One arginine, sitting on a loop of acylphosphatase from Thermovirga, is our landmark today. That protein is the target, and the binder is an antibody Fv.

The target sequence: MSQKAAHVRIIGHVQGVGFRWQAMLLARSLNIDGWIRNCQDGTVEAFIQGEKDAVTQMLQWLKIGPPRAKVEALEVSWCETGHEIKGFNIIG

The starting design: VH: EVKLVESGPELKKPGETVKISCKASGFSLTDYDMNWVKQAPGKGLKWMGWIILDTGEPTYADDFKGRFAFSLETSASTAYLQINNLKNEDTATYFCARSSIRYNAFDYWGQGTTLTVSS VL: DIVMTQAPATLSVTPGDRVSLSCRASQSILHTVYWYQQKSHESPRLLLKYANMLESGIPSRFSGSGSGSDFTLTINSVEPEDVGMYYCQNMLTKTFTFGGGTKLEIK

A model of the two together, with the target as the first chain:
Amino acid sequence: MSQKAAHVRIIGHVQGVGFRWQAMLLARSLNIDGWIRNCQDGTVEAFIQGEKDAVTQMLQWLKIGPPRAKVEALEVSWCETGHEIKGFNIIG
Amino acid sequence: EVKLVESGPELKKPGETVKISCKASGFSLTDYDMNWVKQAPGKGLKWMGWIILDTGEPTYADDFKGRFAFSLETSASTAYLQINNLKNEDTATYFCARSSIRYNAFDYWGQGTTLTVSS
Amino acid sequence: DIVMTQAPATLSVTPGDRVSLSCRASQSILHTVYWYQQKSHESPRLLLKYANMLESGIPSRFSGSGSGSDFTLTINSVEPEDVGMYYCQNMLTKTFTFGGGTKLEIK
């Protein structure tokens, strides 16, 4: 099984639209570890780590967001795997 | 208690206009949307679109762009569906249904408004 | 738009039967499928969110499974009050497409 990890910055109309909540529900169903938070500049930031296909599906959803969101850009920075984060939580 | 109460049955002729209301109570509107769903007699559910209950901004499904308008009277907690230039195929039951931004599931539905369009 | 295909169109069963209703999306919708029940002359009722998350107040005999494009609603032991239409719904895209429905009836 191939593990992947990424830091993601989500740009657009992405706060106040249920983004973090729905991301958390999907991440947990995919067994993705990490976190998600709102940033003061209006963007959303996340860290995701999990099985390759799960991370791919998570990124596919992050490009779309919940129905009220308008994602204008997704900045993905791939990281080394092996981070000892368990579960997926909203941290801010 | 969450309630969605729709206006009563309508009997109309082709070419006329109808305005169906959906009065919401028992919840804060801020994090919810109101969806409209059409069900022709003996047929399945067809999503028509939604309106943001905080801002009144509507979104229409492709088949419902044109003759259909969603609106919101915030002071009365009432959403409206207006259908202009009525056609026979508009004969259906029309439901309002709320959805939260967290789940987007349609967890509460109005009782439905039956519209009959006939010559 | 995503097309949601339900099968069978009609399912005739005996009380106590375990039954499964199929829903297939025309493309992957991850886990974003919802299920509704509509009894004759009533409004739809939400049963399941996100393929397998049971709505509060819904009997535990209802369950859901699947991901990607193939989803199943299961009723472990059908009761007479379960007669009605069952609809799946896509919630991944901004067009919330319903399936055509499966009619559940008692022999």
């Amino acid at each position: 099984m191939s593990q992947k990890a990424a830091h993601v910055r989500i740009i657009g109309h992405v706060q106040g639209v249920g983004f973090r909540w729905q991301a958390m529900l999907l991440a947990r169903s995919l067994n993705i570890d990490g976190w998600i938070r709102n940033c003061q500049d209006g963007t959303v930031e996340a860290f995701i780590q999990g099985e390759k296909d799960a991370v791919t599906q998570m990124l596919q959803w992050l490009k779309i967001g919940p129905p009220r969101a308008k994602v204008e850009a997704l900045e993905v920075s791939w990281c080394e795997t092996g981070h000892e984060i368990k579960g997926f939580n909203i941290i801010g | 208690e969450v309630k969605l109460v729709e206006s009563g049955p309508e009997l109309k002729k082709p070419g006329e206009t109808v305005k169906i209301s959906c009065k919401a109570s028992g919840f804060s509107l801020t994090d919810y949307d109101m969806n409209w769903v059409k069900q022709a007699p003996g047929k399945g559910l067809k999503w028509m679109g939604w309106i943001i209950l905080d801002t009144g901004e509507p979104t229409y499904a492709d088949d419902f762009k044109g003759r259909f308008a969603f609106s919101l009277e915030t002071s009365a907690s009432t959403a409206y569906l207006q259908i202009n230039n009525l056609k026979n195929e508009d004969t259906a039951t029309y439901f309002c249904a709320r959805s939260s931004i967290r789940y987007n599931a349609f967890d509460y539905w109005g009782q439905g408004t039956t519209l009959t369009v006939s010559s | 738009d995503i097309v949601m295909t339900q099968a069978p169109a009609t399912l005739s069963v005996t009380p106590g039967d375990r039954v499964s209703l199929s829903c297939r999306a025309s493309q992957s919708i991850l886990h974003t499928v919802y299920w509704y029940q509509q009894k004759s002359h009533e409004s739809p009722r939400l049963l399941l969110k996100y393929a397998n998350m049971l709505e509060s107040g819904i009997p535990s005999r209802f369950s859901g499974s699947g991901s990607g494009s193939d989803f199943t609603l299961t009723i472990n032991s059908v009761e007479p009050e379960d007669v009605g239409m069952y609809y799946c719904q896509n919630m991944l895209t901004k067009t919330f497409t319903f399936g055509g429905g499966t009619k559940l009836e008692i022999k």

Antibody residues carry HC or LC for heavy or light chain and are numbered sequentially along each; unprefixed residues belong to the target. Every structure here, and every rise, fall or tie in binding, is a computed estimate rather than a measurement.

Our arginine is Arg68. At the start it forms a salt bridge with HC Asp33 and touches HC Trp50 and HC Ile101. Its neighbor Pro67 meets the third loop of each chain. Nearby, a target helix presents Trp21, Gln22 and Leu25 to the antibody, while LC Leu30 reaches Gln57 and Trp61. Each candidate alters the working design, our best so far, and is judged against it.

We begin with LC Phe96Leu, in CDR-L3, where the phenylalanine rests against Pro67. The mutation is predicted to weaken binding. Leucine keeps no steady hold on the target, although HC Ile52 now meets Arg68. Aromatic faces pair well with proline rings, and leucine probably lacks the reach and shape to substitute.

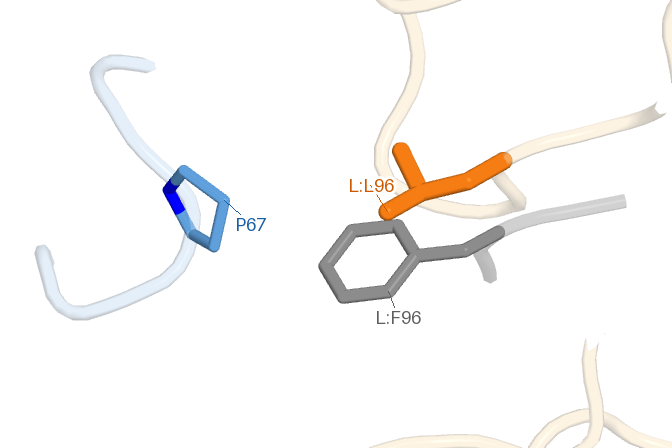
LC Phe96Leu beside Pro67, with the old side chain in gray, the new one in orange and the target in blue. Dashes in these pictures mark polar contacts in a single prediction; the text follows the consensus of the predictions, so the two can differ.

In CDR-H3, take HC Ile101Ser. The isoleucine lies against Val17, Gly18 and Arg68, and makes a backbone hydrogen bond to Gln22. This candidate ranks lower. Serine preserves the hydrogen bond but none of the packing, which suggests that the nonpolar bulk matters.

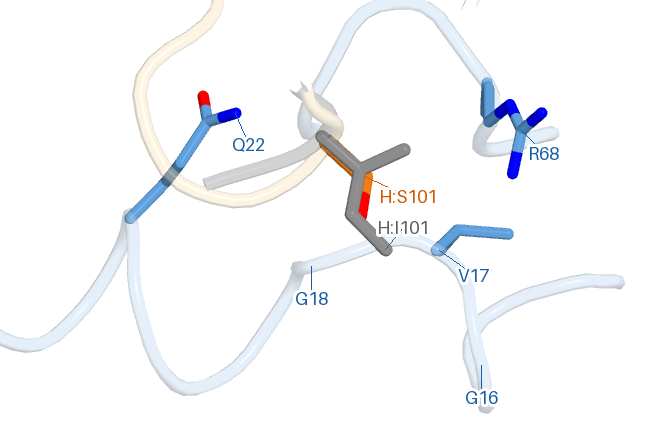
HC Ile101Ser with Gly16, Val17, Gly18, Gln22 and Arg68.

Over in CDR-L2, LC Met53Trp replaces a methionine that only grazes Leu25. The result is a predicted loss. Tryptophan does settle against Leu25, and LC Tyr50 picks up Leu26, so the contacts don't explain it. Perhaps the rigid ring is awkward beside this helix.

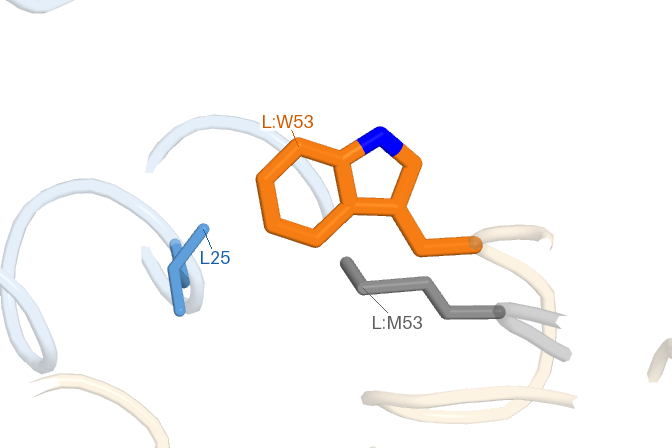
LC Met53Trp next to Leu25.

HC Asp33Tyr changes the CDR-H1 aspartate that pairs with Arg68. Predicted binding weakens. Tyrosine leans on the arginine but cannot balance its charge. HC Tyr32 and HC Ile101 also lose their hold on Arg68, and LC Tyr50 its hydrogen bond to Gln22. New light-chain contacts with Leu26, Ser29 and Gln60 apparently don't compensate.

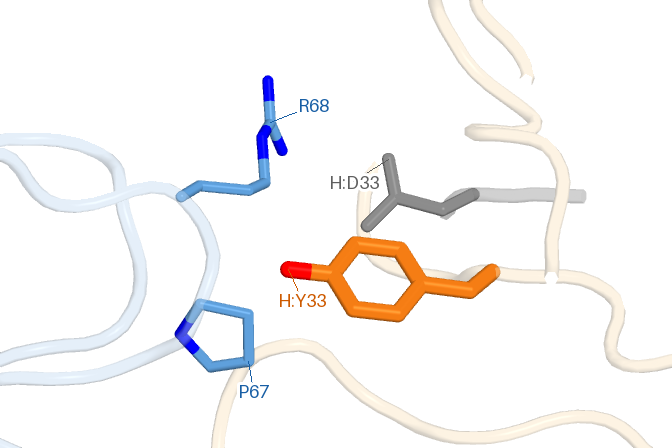
HC Asp33Tyr with Pro67 and Arg68.

Now consider HC Tyr103Leu, where the CDR-H3 tyrosine spans Trp21 and Leu25. The ranking is about the same, so the working design stays. Leucine keeps only Leu25, and HC Asn104 loses its hydrogen bond to Gln22. Fresh contacts elsewhere, with Leu26, Gln60 and Arg68, may offset that. The ring seems dispensable.

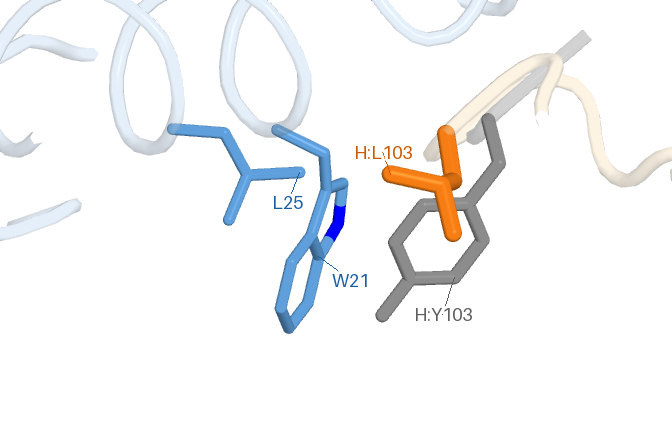
HC Tyr103Leu with Trp21 and Leu25.

HC Ile101Thr returns us to the isoleucine covering Val17, Gly18 and Arg68. Here we get a predicted loss. Threonine, branched like isoleucine, retains Arg68 and the backbone bond to Gln22, but gives up Val17 and Gly18. Contacts with Trp21 and Ala69 slip elsewhere. Both smaller, polar replacements thus leave the same patch uncovered, a likely source of the cost.

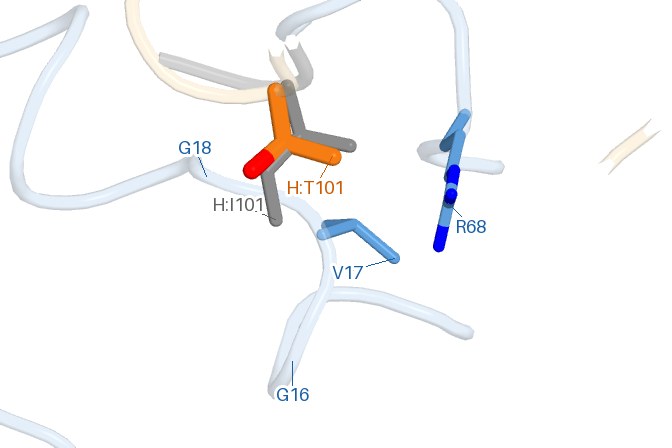
HC Ile101Thr with Gly16, Val17, Gly18 and Arg68.

With HC Asp31Asn, we neutralize a CDR-H1 aspartate that just brushes Arg68. This is predicted to strengthen binding, and it enters the working design. Asparagine only skims Gly16 and Arg68, but HC Asp54 now forms a salt bridge with the arginine. Removing a loosely engaged charge may let a better-placed one take over.

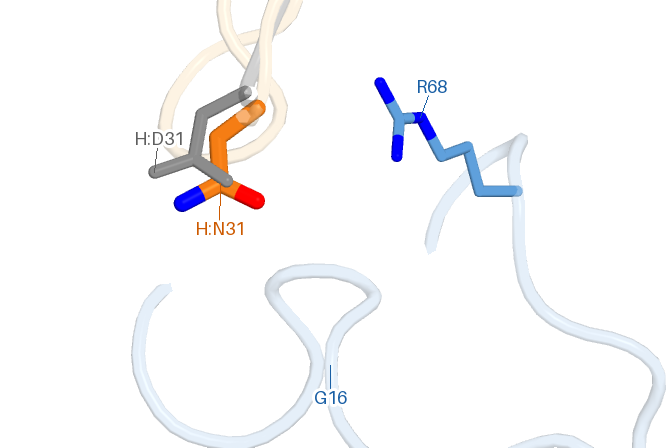
HC Asp31Asn near Gly16 and Arg68.

HC Asp54Gln alters that very aspartate, the CDR-H2 partner of Arg68. It ranks lower. Glutamine hardly reaches the arginine, and HC Arg102 loses its backbone hydrogen bond to Gln22. As at HC 33, the negative charge appears to be worth keeping.

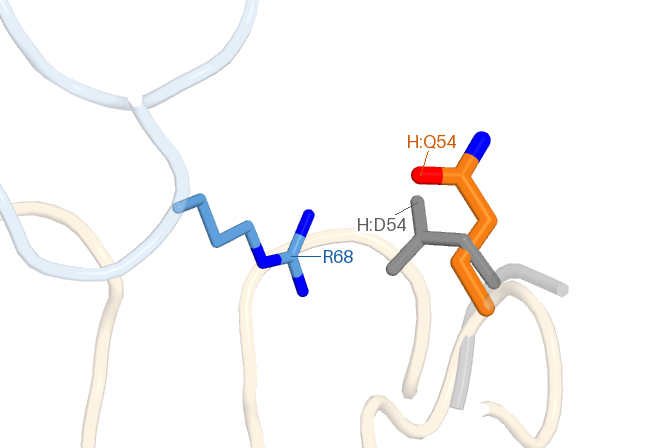
HC Asp54Gln beside Arg68.

Back in CDR-H3, HC Tyr103Thr replaces the ring lying across Trp21 and Leu25. We see a predicted gain, and carry it forward. Threonine makes only glancing contact with Gln22 and Leu25, and the backbone bond from HC Arg102 to Gln22 goes. However, LC Leu30 reaches Gln60, while LC His31 hydrogen-bonds to Ser29 and touches the target's Leu30. A smaller residue may let the light chain settle closer, though leucine brought some similar shifts without a gain.

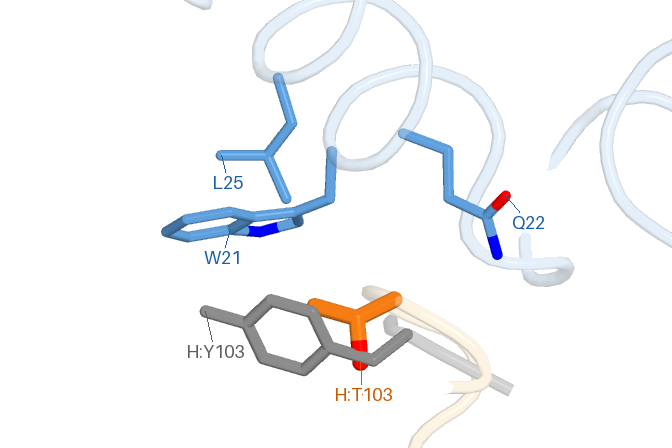
HC Tyr103Thr with Trp21, Gln22 and Leu25.

Next is LC Met53Leu, at a methionine that by now lies against both Leu25 and Ser29. The candidate ranks higher and becomes the working design. Leucine keeps both partners, and neighboring LC Asn52 gains contact with Ser29. Set beside the tryptophan result, this suggests that a compact nonpolar side chain fits the helix surface best.

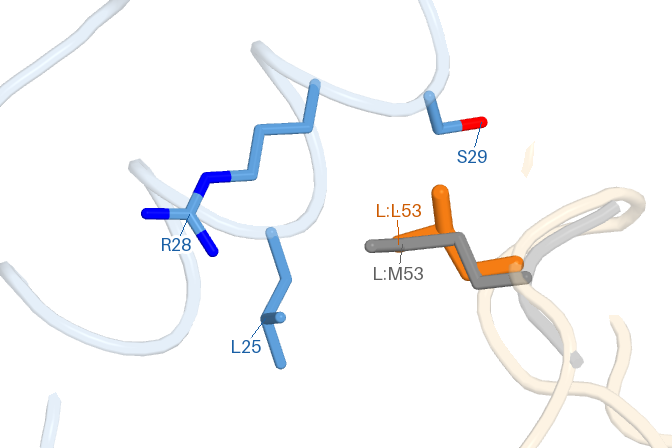
LC Met53Leu with Leu25, Arg28 and Ser29.

HC Asn104Gly removes a CDR-H3 side chain that hydrogen-bonds to Gln22 and touches Pro67. Predicted binding is essentially unchanged, and we keep asparagine. Glycine is left with only a faint contact to Gln22. The lost hydrogen bond may be worth little more than the bonds to water it displaced.

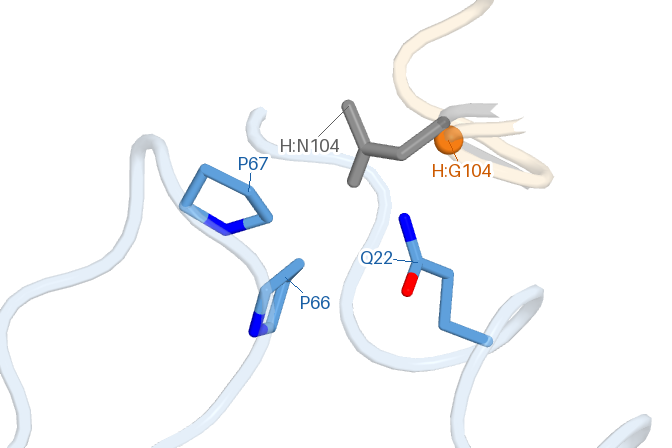
HC Asn104Gly with Gln22, Pro66 and Pro67.

HC Asn104Gln lengthens the same amide, again starting from its contacts with Gln22 and Pro67. The two designs rank about level, so nothing is adopted. Glutamine reproduces both interactions. Evidently this position tolerates quite different lengths.

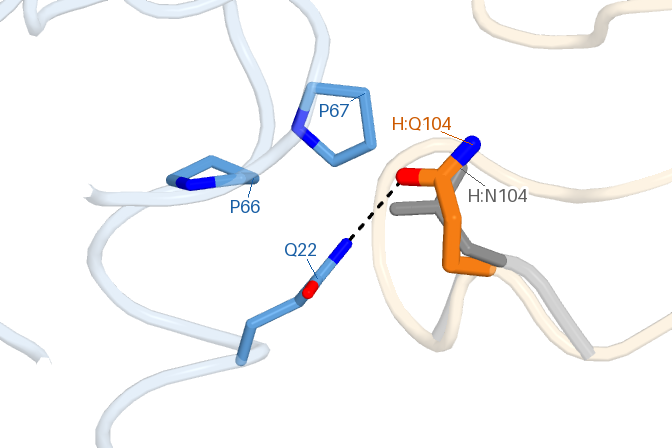
HC Asn104Gln with Gln22, Pro66 and Pro67.

In the same loop, HC Arg102Lys swaps an arginine that lies along Trp21. The predicted effect is neutral, and arginine stays. Lysine meets Trp21 too, and either long, positively charged side chain can plausibly complement the aromatic ring.

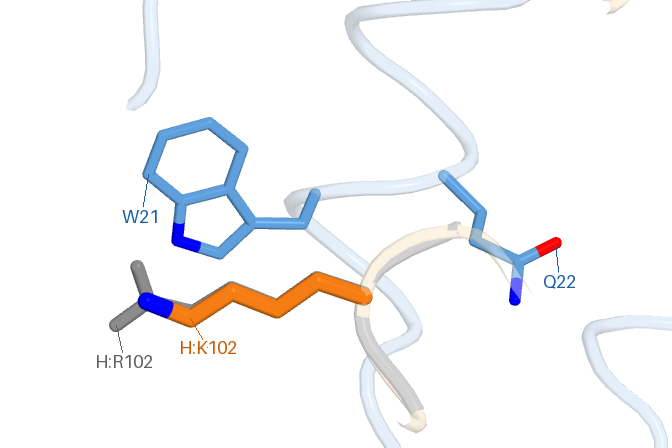
HC Arg102Lys with Trp21 and Gln22.

Moving to CDR-L1, LC Leu30Trp enlarges a leucine that rests on Gln60 and Trp61. The prediction is weaker binding. Tryptophan keeps both and extends to Gln57 and Ile64, so the contacts alone give no reason for the drop. Covering more surface need not mean fitting better.

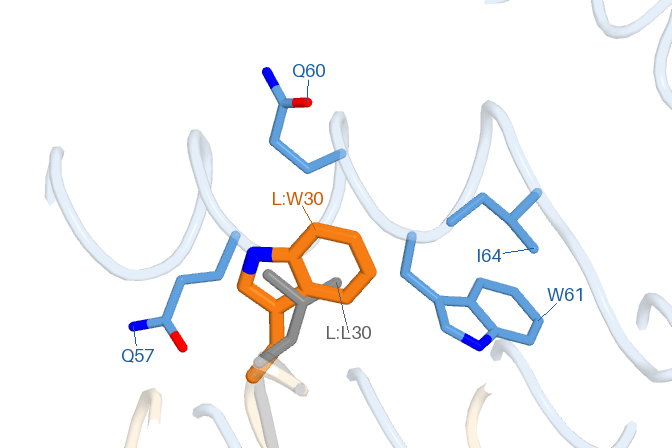
LC Leu30Trp with Gln57, Gln60, Trp61 and Ile64.

LC His31Ala trims the adjacent histidine, which hydrogen-bonds to Ser29 and touches the target's Leu26 and Leu30. The ranking hardly moves, and histidine remains. Alanine merely grazes those residues and Gln57, so the histidine's interactions seem to add little on balance.

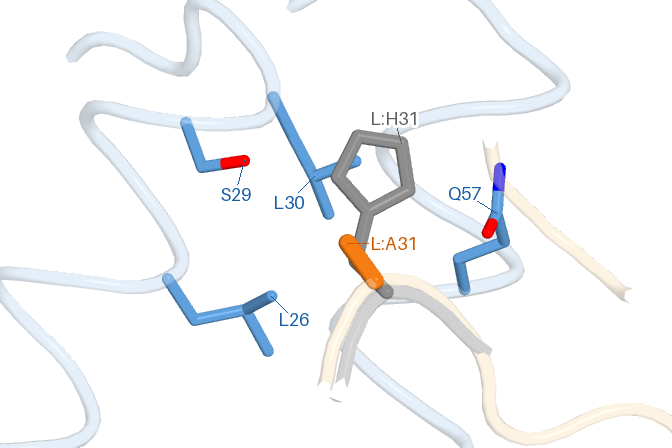
LC His31Ala with the target's Leu26, Ser29, Leu30 and Gln57.

In CDR-H2, HC Ile52Gln replaces an isoleucine at the fringe of Arg68. There is no clear predicted change, and the mutation is left behind. Glutamine makes fuller contact with the arginine, but a neutral neighbor may offer little when aspartates already meet its charge.

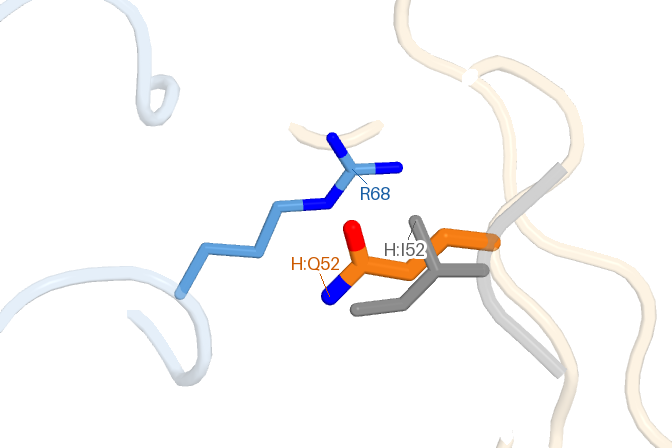
HC Ile52Gln beside Arg68.

LC Thr32Pro changes a CDR-L1 threonine that lightly touches Trp61. This one ranks far lower. Proline meets Leu26, but LC Leu30 loses Trp61, and LC His31 lets go of Ser29 and the target's Leu30. Proline restricts the backbone and lacks an amide hydrogen, so it may distort the loop.

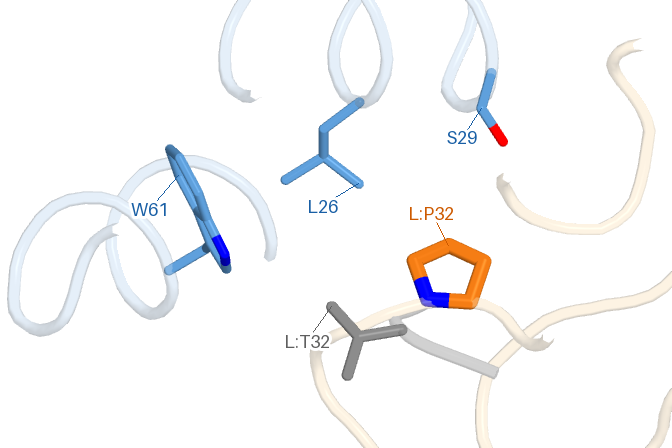
LC Thr32Pro with Leu26, Ser29 and Trp61.

LC Thr32Trp starts from the same threonine and its light contact with Trp61. The predicted loss is large. Tryptophan presses against Leu26 and Trp61, while LC His31 loses its bond to Ser29 and LC Tyr50 loses both Gln22 and Leu26. Both replacements disturb their neighbors, suggesting that threonine matters for how it lets the surrounding residues sit.

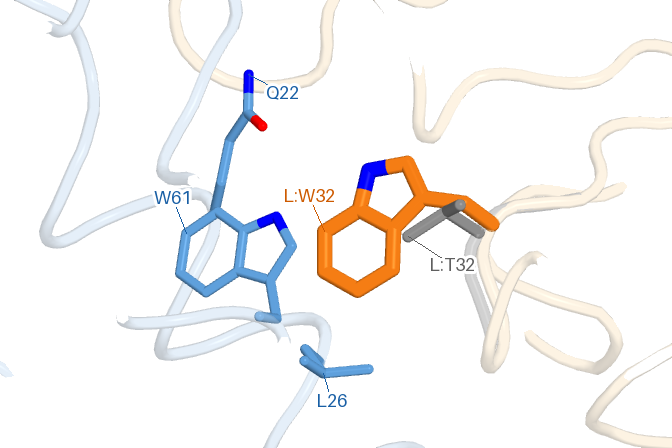
LC Thr32Trp with Gln22, Leu26 and Trp61.

Our best design overall, then, is HC Asp31Asn + HC Tyr103Thr + LC Met53Leu. It ranks far higher than the start, and its interface is predicted with confidence.

Its sequence: VH: EVKLVESGPELKKPGETVKISCKASGFSLTNYDMNWVKQAPGKGLKWMGWIILDTGEPTYADDFKGRFAFSLETSASTAYLQINNLKNEDTATYFCARSSIRTNAFDYWGQGTTLTVSS VL: DIVMTQAPATLSVTPGDRVSLSCRASQSILHTVYWYQQKSHESPRLLLKYANLLESGIPSRFSGSGSGSDFTLTINSVEPEDVGMYYCQNMLTKTFTFGGGTKLEIK

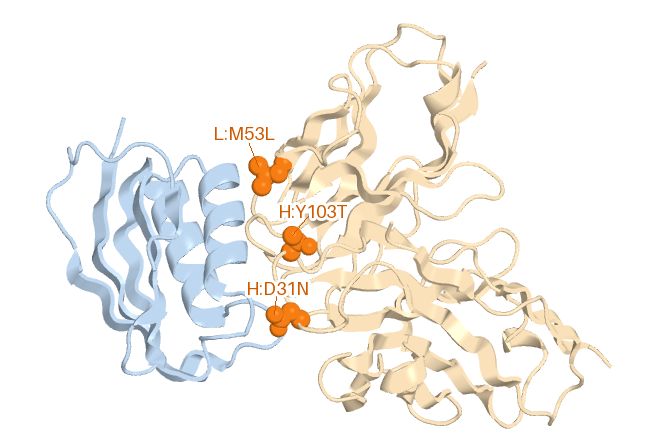
The final complex, with the target in pale blue, the binder in pale orange and the side chains that differ from the start as orange spheres.

So what does this target want? The predictions favor negative charge around Arg68, supplied by HC Asp33 and HC Asp54, with neutral asparagine at HC 31. They favor an aromatic ring at LC 96 against Pro67, and the nonpolar bulk of HC Ile101 over Val17 and Gly18.

Along the helices, they favor modest side chains: threonine at HC 103 and leucine at LC 53 by Leu25, leucine at LC 30 against Trp61, and threonine at LC 32. LC Tyr50 and LC Asn52 add modelled hydrogen bonds to Gln22 and Ser29, though neither position is varied here. HC 52, HC 102, HC 104 and LC 31 tolerate the substitutions tried.

The computed results argue against removing the salt bridges to Arg68, shrinking HC Ile101 or LC Phe96, and putting tryptophan at LC 30 or LC 53. Above all, they warn against proline or tryptophan at LC 32, where a residue that scarcely meets the target seems to govern how its neighbors fit.